ThiS from Arsenicicoccus is a small sulfur-carrier protein of thiamine biosynthesis. The site considered here is an exposed face of its β-sheet, together with the loops and short helical stretches around it. Its partner is a helical minibinder of 65 residues. Every structure and binding outcome below is a computed prediction, not a measurement.

Target sequence: MSVTMRLPAPLQAMVQAPPEVVLDLPADASLADALDELRRRHPTVENKVRDERGALREHVNVFVDGADVKRGAGLVTVLPQGATVIVLSAVSGG

Starting binder: MESYSPEEKKELVASLKEDFEDYVARKGDPEEKKKIIAEFKKIMENIAEDDPDFAEELKEIEKAQ

Predicted complex (target, then binder):
């Protein structure tokens, strides 16, 4: 199945990633699976999404089809076919 | 029940608005843009409905169609 992951503009500029990344994932893949694939393709980008323990960074929010995963199942959120994953980073310059 | 800290919510709305404005300004496939713009609106609605202080930001995003 395929999932579209949109990265925040500051992160795109920092690591020269495309604005949207299309990930090809197994059926019933989780958000963690999608982030593992993102890490394989763009490790510098993924390093800004999860910390060294594999948890979402405090200032990073991930929305699956408009729903904030921190209010739901978090990283084990199962991604539907054709889901849109929008990553927001609340980090401003500093 | 939504559990954003006041500072986190303010930063999320600012980041969302900035990314949205940048995305709307870019040229791209009209059908894909329409889909992604709808996702931005859905996210803002989810954040803003919890706080009337952000009702104007929601209206601005709704106008950007």
């Amino acid at each position: 199945m395929s999932v579209t992951m949109r990265l925040p503009a500051p992160l795109q500029a920092m690591v020269q990633a495309p604005p949207e990344v299309v990930l090809d994932l197994p059926a019933d893949a989780s958000l963690a699976d999608a982030l593992d694939e993102l890490r394989r393709r763009h490790p510098t980008v993924e390093n800004k999404v999860r910390d060294e323990r594999g948890a979402l960074r405090e200032h990073v929010n991930v929305f699956v089809d408009g729903a904030d995963v921190k209010r739901g199942a978090g990283l084990v959120t199962v991604l539907p076919q054709g889901a849109t994953v929008i990553v927001l980073s609340a980090v401003s310059g500093g | 029940m939504e559990s954003y800290s006041p500072e986190e919510k303010k930063e999320l709305v600012a980041s969302l608005k900035e990314d949205f404005e940048d995305y709307v300004a870019r040229k791209g496939d009209p059908e894909e843009k329409k889909k992604i713009i709808a996702e931005f609106k859905k996210i803002m609605e989810n954040i803003a409905e919890d706080d009337p202080d952000f009702a104007e930001e929601l209206k601005e995003i709704e106008k950007a169609q």

The target offers a nonpolar patch of Phe63, Ile86 and Leu88, with Arg6, Pro8 and Ala9 on one flank and charged Asp68, Lys70 and Arg71 on the other. The binder covers the patch with Leu16 from helix 1 and Ile43 and Ile47 from helix 2, while its N-terminal loop meets the charged flank. Each design is made from the current lead, the best design so far, and compared with it.

## Design 1: E2F/D22S/I43V

E2F/D22S/I43V gives a stronger predicted binder. In the N-terminal loop, Phe2 lies against target Lys70 as well as Arg71, plausibly because a ring suits their aliphatic stems. Ser22 in helix 1 gives up target Ala9, and the smaller Val43 keeps target Phe63 and Gly66 but loses Ile86. Binder Glu8 also gains a salt bridge to target Lys70. Credit cannot be divided among the substitutions, and all pass into the current lead.

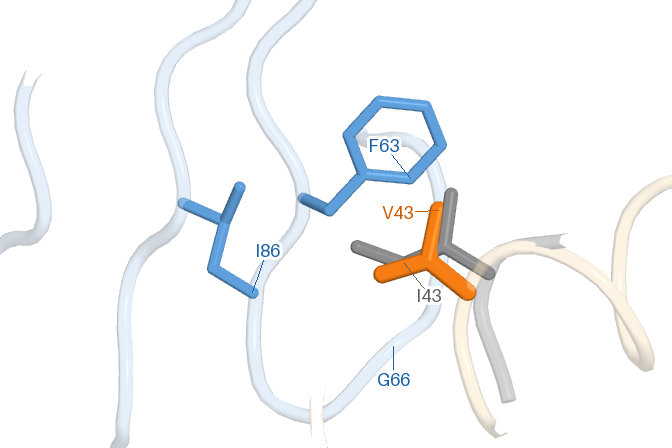
I43V beside target Phe63, Gly66 and Ile86, with the old side chain gray, the new one orange and target residues blue. Here and below, any dashes link polar atoms that lie close in one sampled model; the description keeps to bonds found in a majority of the models.

## Design 2: Y4R/P6E/D50H

Carrying Y4R/P6E/D50H, the modelled complex appears far less stable than the current lead. Tyr4 in the binder's loop had hydrogen-bonded to target Asp68, Asp50 in helix 2 had paired with target Arg71, and Pro6 had no lasting contact. Disturbing both polar links at once may be costly, but the variant cannot be placed reliably, so its contacts are unknown.

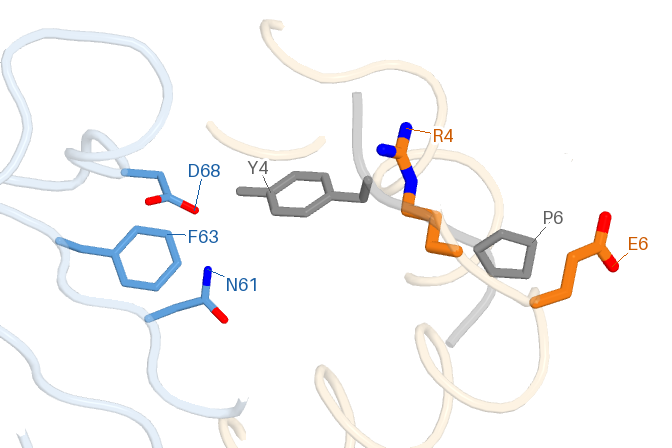
Y4R and P6E laid onto the lead's pose, with target Asn61, Phe63 and Asp68.

## Design 3: Y4E/D19N/D50S

For Y4E/D19N/D50S, the computed verdict is strongly unfavorable. No trustworthy arrangement emerges. In the lead's geometry, Glu4 would face a like charge in target Asp68, and Ser50 could not form the salt bridge to target Arg71. Asn19 neutralizes a helix 1 aspartate that had hydrogen-bonded to the backbone of target Ala9.

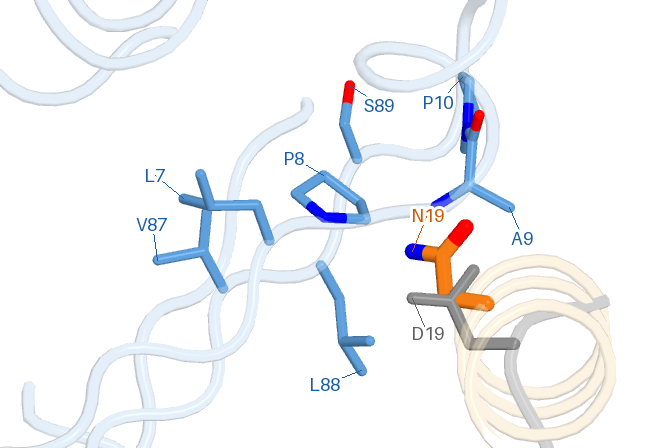
D19N laid onto the lead's pose, near target Pro8, Ala9 and Leu88.

## Design 4: Y4R/E31A/D50H

Relative to the current lead, Y4R/E31A/D50H greatly weakens the predicted association. The binder's placement is again uncertain. Its Glu31, in helix 2, had no steady partner, so suspicion falls on the pair shared with design 2, which alters the links to target Asp68 and Arg71, without singling out either member.

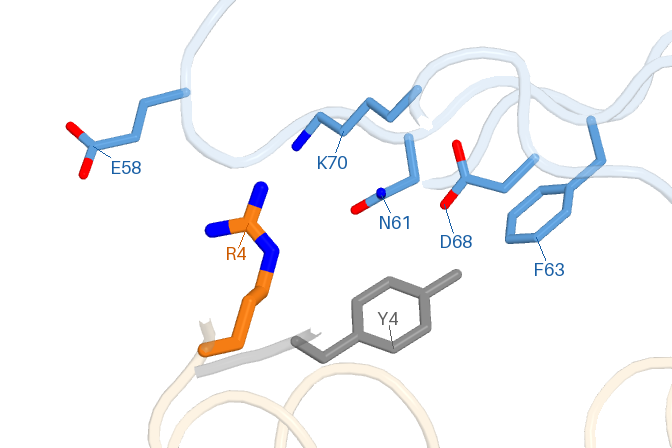
Y4R laid onto the lead's pose, near target Asn61, Asp68 and Lys70.

## Design 5: E11Y/L12S/K42Y

With E11Y/L12S/K42Y, predicted affinity falls sharply. Tyr11 hydrogen-bonds to target Asn61 where glutamate had engaged His59, and Tyr42 rests on target Asp65 and Gly66 without lysine's backbone hydrogen bond. Ser12 loses leucine's packing against target Asn61 and Phe63. The binder shifts and sheds links to the charged flank, perhaps because helix 1 lacks that nonpolar support.

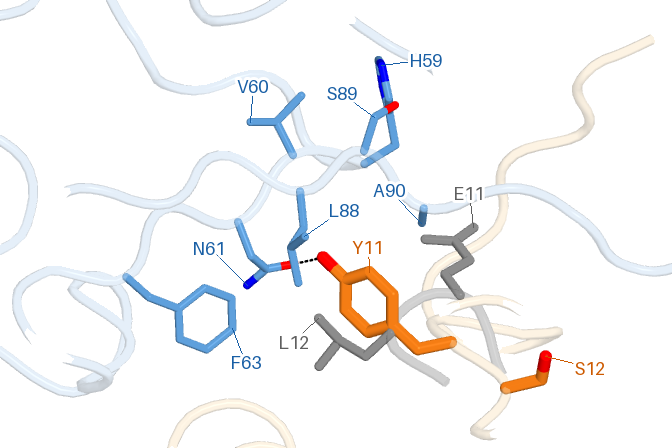
E11Y and L12S with target His59, Asn61, Phe63 and Leu88.

## Design 6: Y4H/D19Y/Y23R

Y4H/D19Y/Y23R leaves a much weaker predicted binder. The replaced side chains had hydrogen-bonded, respectively, to target Asp68 and the backbones of target Ala9 and Pro19. A bulky tyrosine may not fit where binder Asp19 sat, although the model is too uncertain to show this.

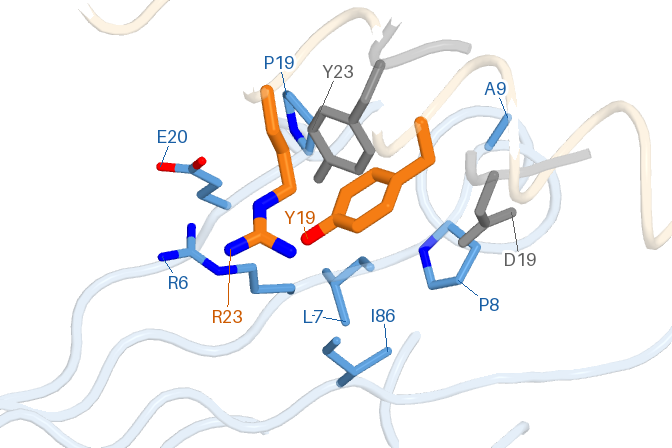
D19Y and Y23R with target Arg6, Pro8, Ala9 and Pro19.

## Design 7: F2Q/L12S/D50E

With F2Q/L12S/D50E in place, the computed complex appears far less stable. It has no well-defined geometry. Glu50 retains the charge that paired with target Arg71, so the likelier cost is lost nonpolar packing: Phe2 against target Lys70 and Arg71, and Leu12 against target Asn61 and Phe63.

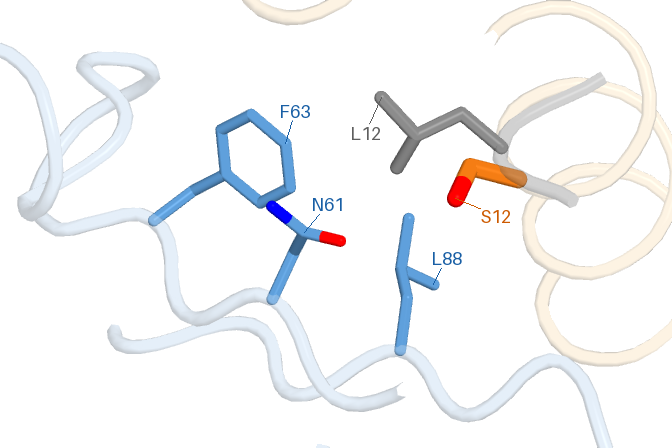
L12S laid onto the lead's pose, near target Asn61, Phe63 and Leu88.

## Design 8: E8R/L16N/K42R

The predicted verdict on E8R/L16N/K42R is strongly unfavorable. Without a dependable model, only the old contacts offer clues. Arg8 reverses a helix 1 charge that paired with target Lys70, and Asn16 offers a polar amide to nonpolar target Leu88. K42R, beside target Asp65, is chemically milder.

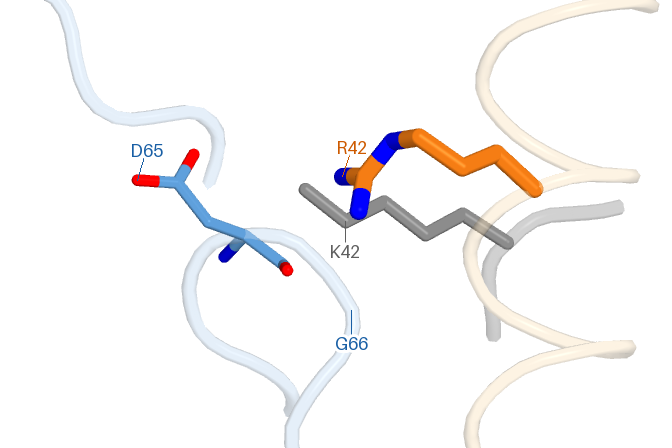
K42R laid onto the lead's pose, near target Asp65 and Gly66.

## Design 9: F2Y/D19S/R26Q

F2Y/D19S/R26Q leaves the predicted association about the same, and the current lead stays. Tyr2 preserves ring packing on target Lys70 and Arg71. Ser19 only grazes target Pro8, Ala9 and Leu88, losing aspartate's backbone hydrogen bond, while Gln26 in helix 1 trades a salt bridge with target Glu20 for contact with target Pro19. Those polar links therefore seem dispensable, at least in this combination.

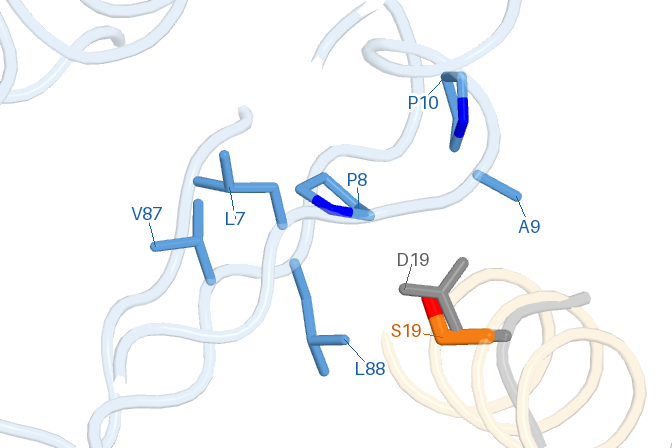
D19S with target Pro8, Ala9 and Leu88.

## Design 10: Y4R/K27A/D29S

With Y4R/K27A/D29S, predicted affinity rises. Arg4 replaces tyrosine's hydrogen bond to target Asp68 with a salt bridge and also hydrogen-bonds to target Asn61. Binder loop positions 27 and 29 have no steady contact before or after, making arginine the plausible, though unproven, contributor. Binder Glu8 loses its salt bridge to target Lys70, yet the design becomes the current lead. Y4R's showing in designs 2 and 4 evidently depends on its companions.

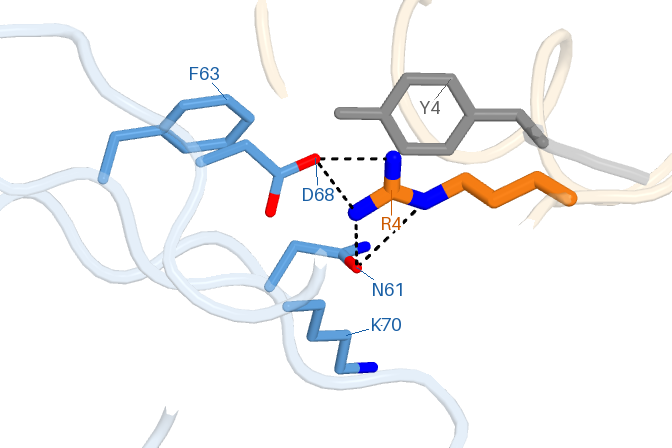
Y4R with target Asn61, Phe63, Asp68 and Lys70.

## Design 11: L16M/E39K/V43A

L16M/E39K/V43A yields a far weaker predicted binder, with no reliable docking. Glu39 in helix 2 had formed a salt bridge with target Arg6 and a hydrogen bond with target Thr84, and lysine would be expected to repel that arginine. Ala43 offers less surface to target Phe63, while Met16 reshapes the side chain that covered target Leu88.

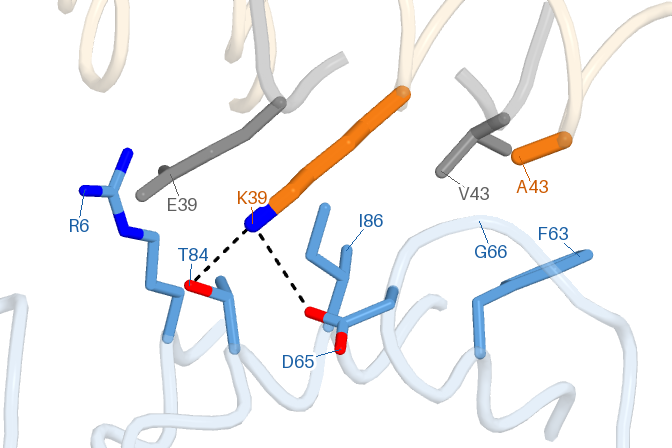
E39K and V43A with target Arg6, Phe63 and Thr84.

## Design 12: F2Y/L12A/E18A

Carrying F2Y/L12A/E18A, the modelled complex appears much less stable. Ala12 no longer reaches target Asn61 and Phe63, Tyr2 leaves target Lys70 and merely brushes Arg71, and the shifted binder loses its Arg4 links. Since Tyr2 is tolerated in design 9 and binder Glu18 had no steady contact, shortening Leu12 is the likeliest cause.

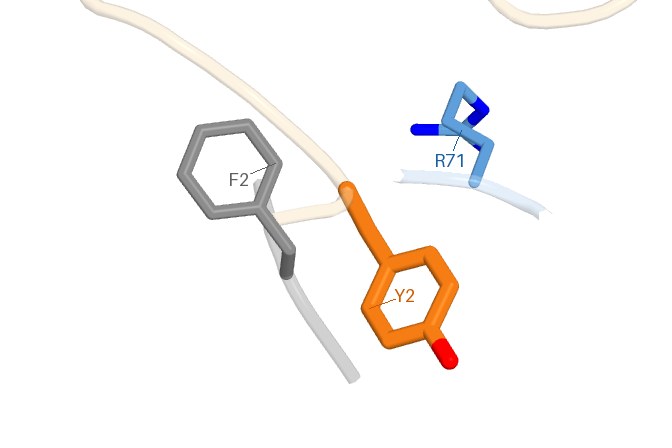
F2Y near target Arg71, with the old binder laid onto the new pose.

## Design 13: F2N/L16W/R26F

For F2N/L16W/R26F, the computed verdict is strongly unfavorable. Asn2 lets go of target Lys70 and Arg71. Phe26 lies along target Pro18, Pro19 and Glu20 but lacks arginine's hydrogen bond to target Gln12. Trp16 still meets target Leu88, though its bulk may help displace the binder, which moves and loses its Arg4 links.

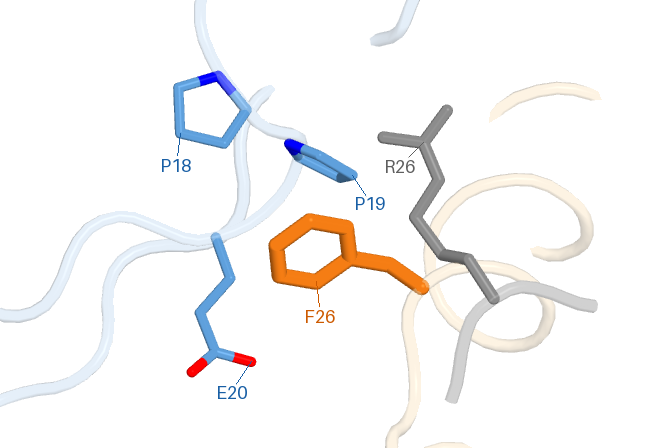
R26F near target Pro18, Pro19 and Glu20, with the old binder laid onto the new pose.

## Design 14: F2M/R4Q/Y23F

Relative to the current lead, F2M/R4Q/Y23F weakens the predicted association. Met2 finds no steady partner, and neutral Gln4 loses target Asp68 and scarcely reaches Asn61. In helix 1, Phe23 packs against target Arg6, Leu7 and Pro8, but lacks the hydroxyl that bonded to the backbones of target Leu7 and Pro19. Losses on either flank could explain the result.

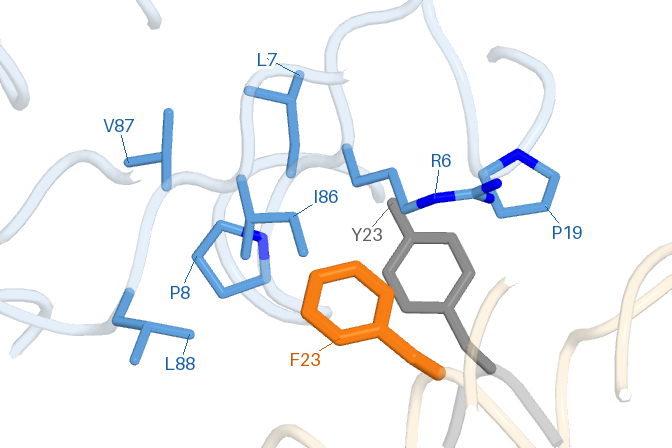
Y23F with target Arg6, Leu7, Pro8 and Pro19.

## Design 15: M1I/R4L/A14D

With M1I/R4L/A14D, predicted affinity falls. Leu4 cannot reproduce arginine's polar bonds to target Asn61 and Asp68, and binder Phe2 also detaches. Binder positions 1 and 14 make no lasting contact in either form, which points toward a loosened N-terminal loop.

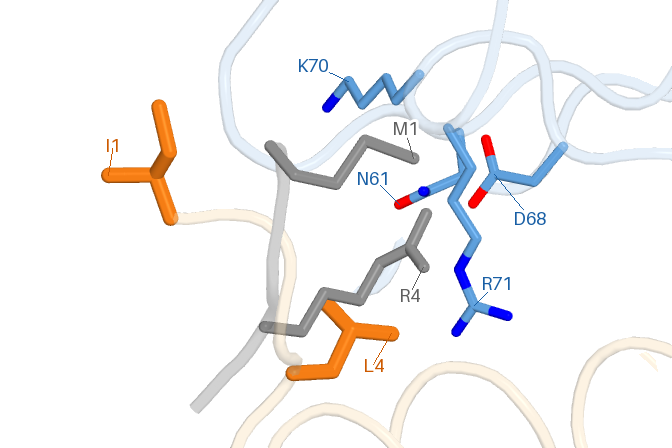
R4L and M1I with target Asn61, Asp68, Lys70 and Arg71.

## Design 16: R4K/E39R/F40W

R4K/E39R/F40W leaves a far weaker predicted binder, whose position is unresolved. Lys4 keeps the charge suited to target Asp68, whereas Trp40 enlarges a helix 2 ring that rested on target Ile86. As in design 11, a cation replaces the glutamate paired with target Arg6, suggesting repulsion as a shared cause.

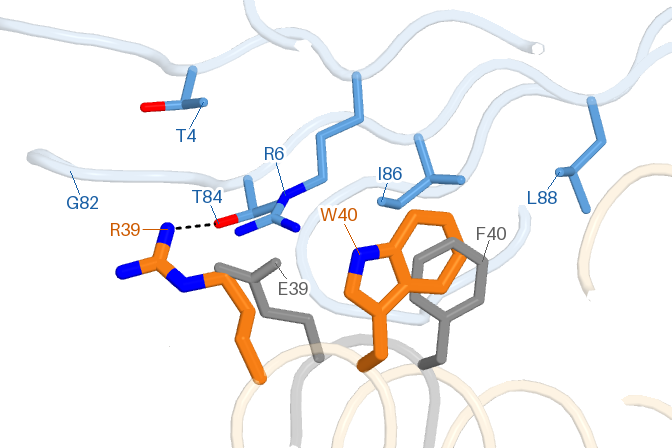
E39R and F40W with target Arg6, Thr84 and Ile86.

## Design 17: S15M/D19V/Y23T

Bearing S15M/D19V/Y23T, the computed complex appears far less stable. Met15 packs against target Leu88, Ser89 and Ala90, which serine only skimmed. Val19 and Thr23 both touch target Arg6 but lose their predecessors' hydrogen bonds to the target backbone. The binder shifts, suggesting that added nonpolar contact cannot replace the interactions that orient helix 1.

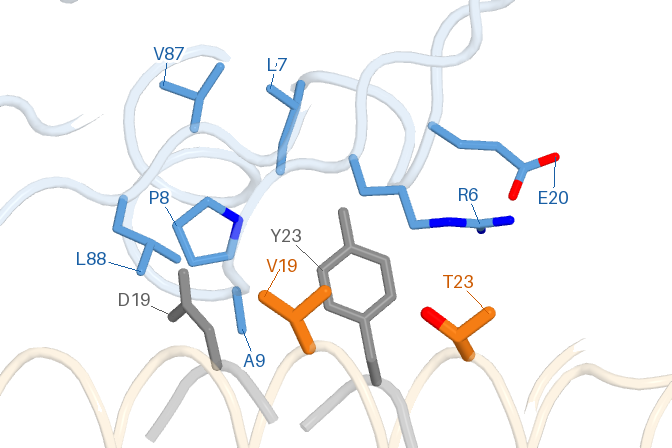
D19V and Y23T with target Arg6, Leu7, Pro8 and Ala9.

## Design 18: F40Y/D50H/D53E

The predicted verdict on F40Y/D50H/D53E is favorable, and it becomes the current lead. Tyr40 keeps target Ile86 and adds Arg6, a mixed surface that may suit a polar-tipped ring. His50 still touches target Arg71, whose salt bridge passes to binder Asp51. Position 53, in helix 3, remains without steady contact. Arg4 and His50 now coexist, so they are not inherently incompatible; the contacts do not explain the contrast with designs 2 and 4.

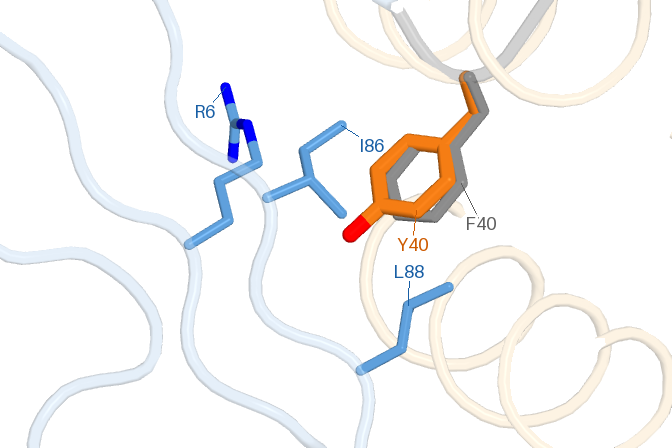
F40Y with target Arg6, Ile86 and Leu88.

## Design 19: E11N/D19K/E39I

With E11N/D19K/E39I, predicted affinity drops steeply, and no credible arrangement is found. Ile39 cannot keep glutamate's bonds to target Arg6 and Thr84, and Lys19 cannot accept a hydrogen bond from the backbone of target Ala9. Asn11 changes a contact with target Ala90. Their separate costs are unknown.

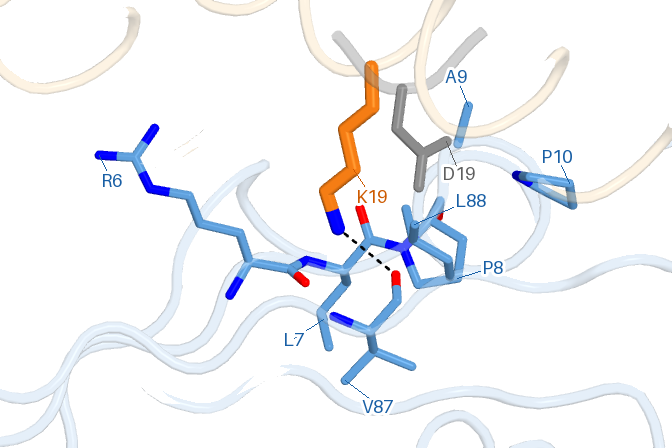
D19K with target Arg6, Pro8, Ala9 and Leu88.

## What the target wants

Design 18 is the best overall and is predicted to bind far better than the start. It carries E2F/Y4R/D22S/K27A/D29S/F40Y/I43V/D50H/D53E.

Final binder: MFSRSPEEKKELVASLKEDFESYVARAGSPEEKKKIIAEYKKVMENIAEHDPEFAEELKEIEKAQ

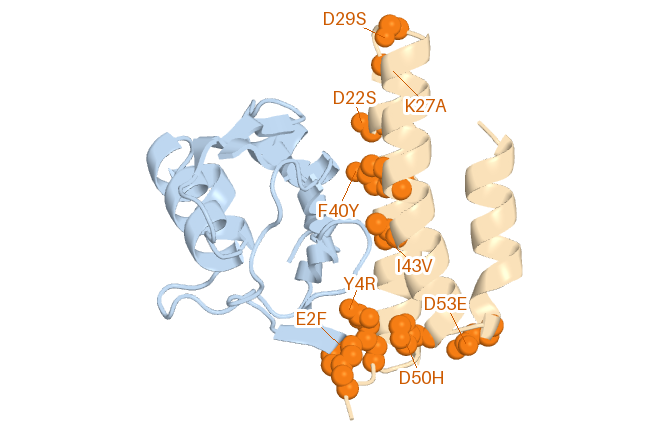
The final complex, with the target pale blue, the binder pale orange and side chains that differ from the start as orange spheres.

Because substitutions always come in groups, individual preferences are inferences. At the center, the predictions favor nonpolar side chains: binder Leu12, Val43 and Ile47 on target Phe63, and binder Leu16 on target Leu88. On the charged flank, they favor an aromatic ring at binder position 2 against target Lys70 and Arg71, arginine at 4 for target Asn61 and Asp68, and a carboxylate at 50 or 51 for target Arg71. On the other flank, they favor binder Glu39 and Tyr40 beside target Arg6, with binder Tyr23 bonding to the target backbone. Binder position 19 suits aspartate and, in one combination, serine.

The predictions disfavor designs that shrink binder Leu12, replace Leu16 or Tyr23, put a large or nonpolar residue at 19, remove the negative charge at 39, or leave position 4 unable to bond with target Asp68. New contacts that come with a shifted binder do not repay the loss of the existing ones.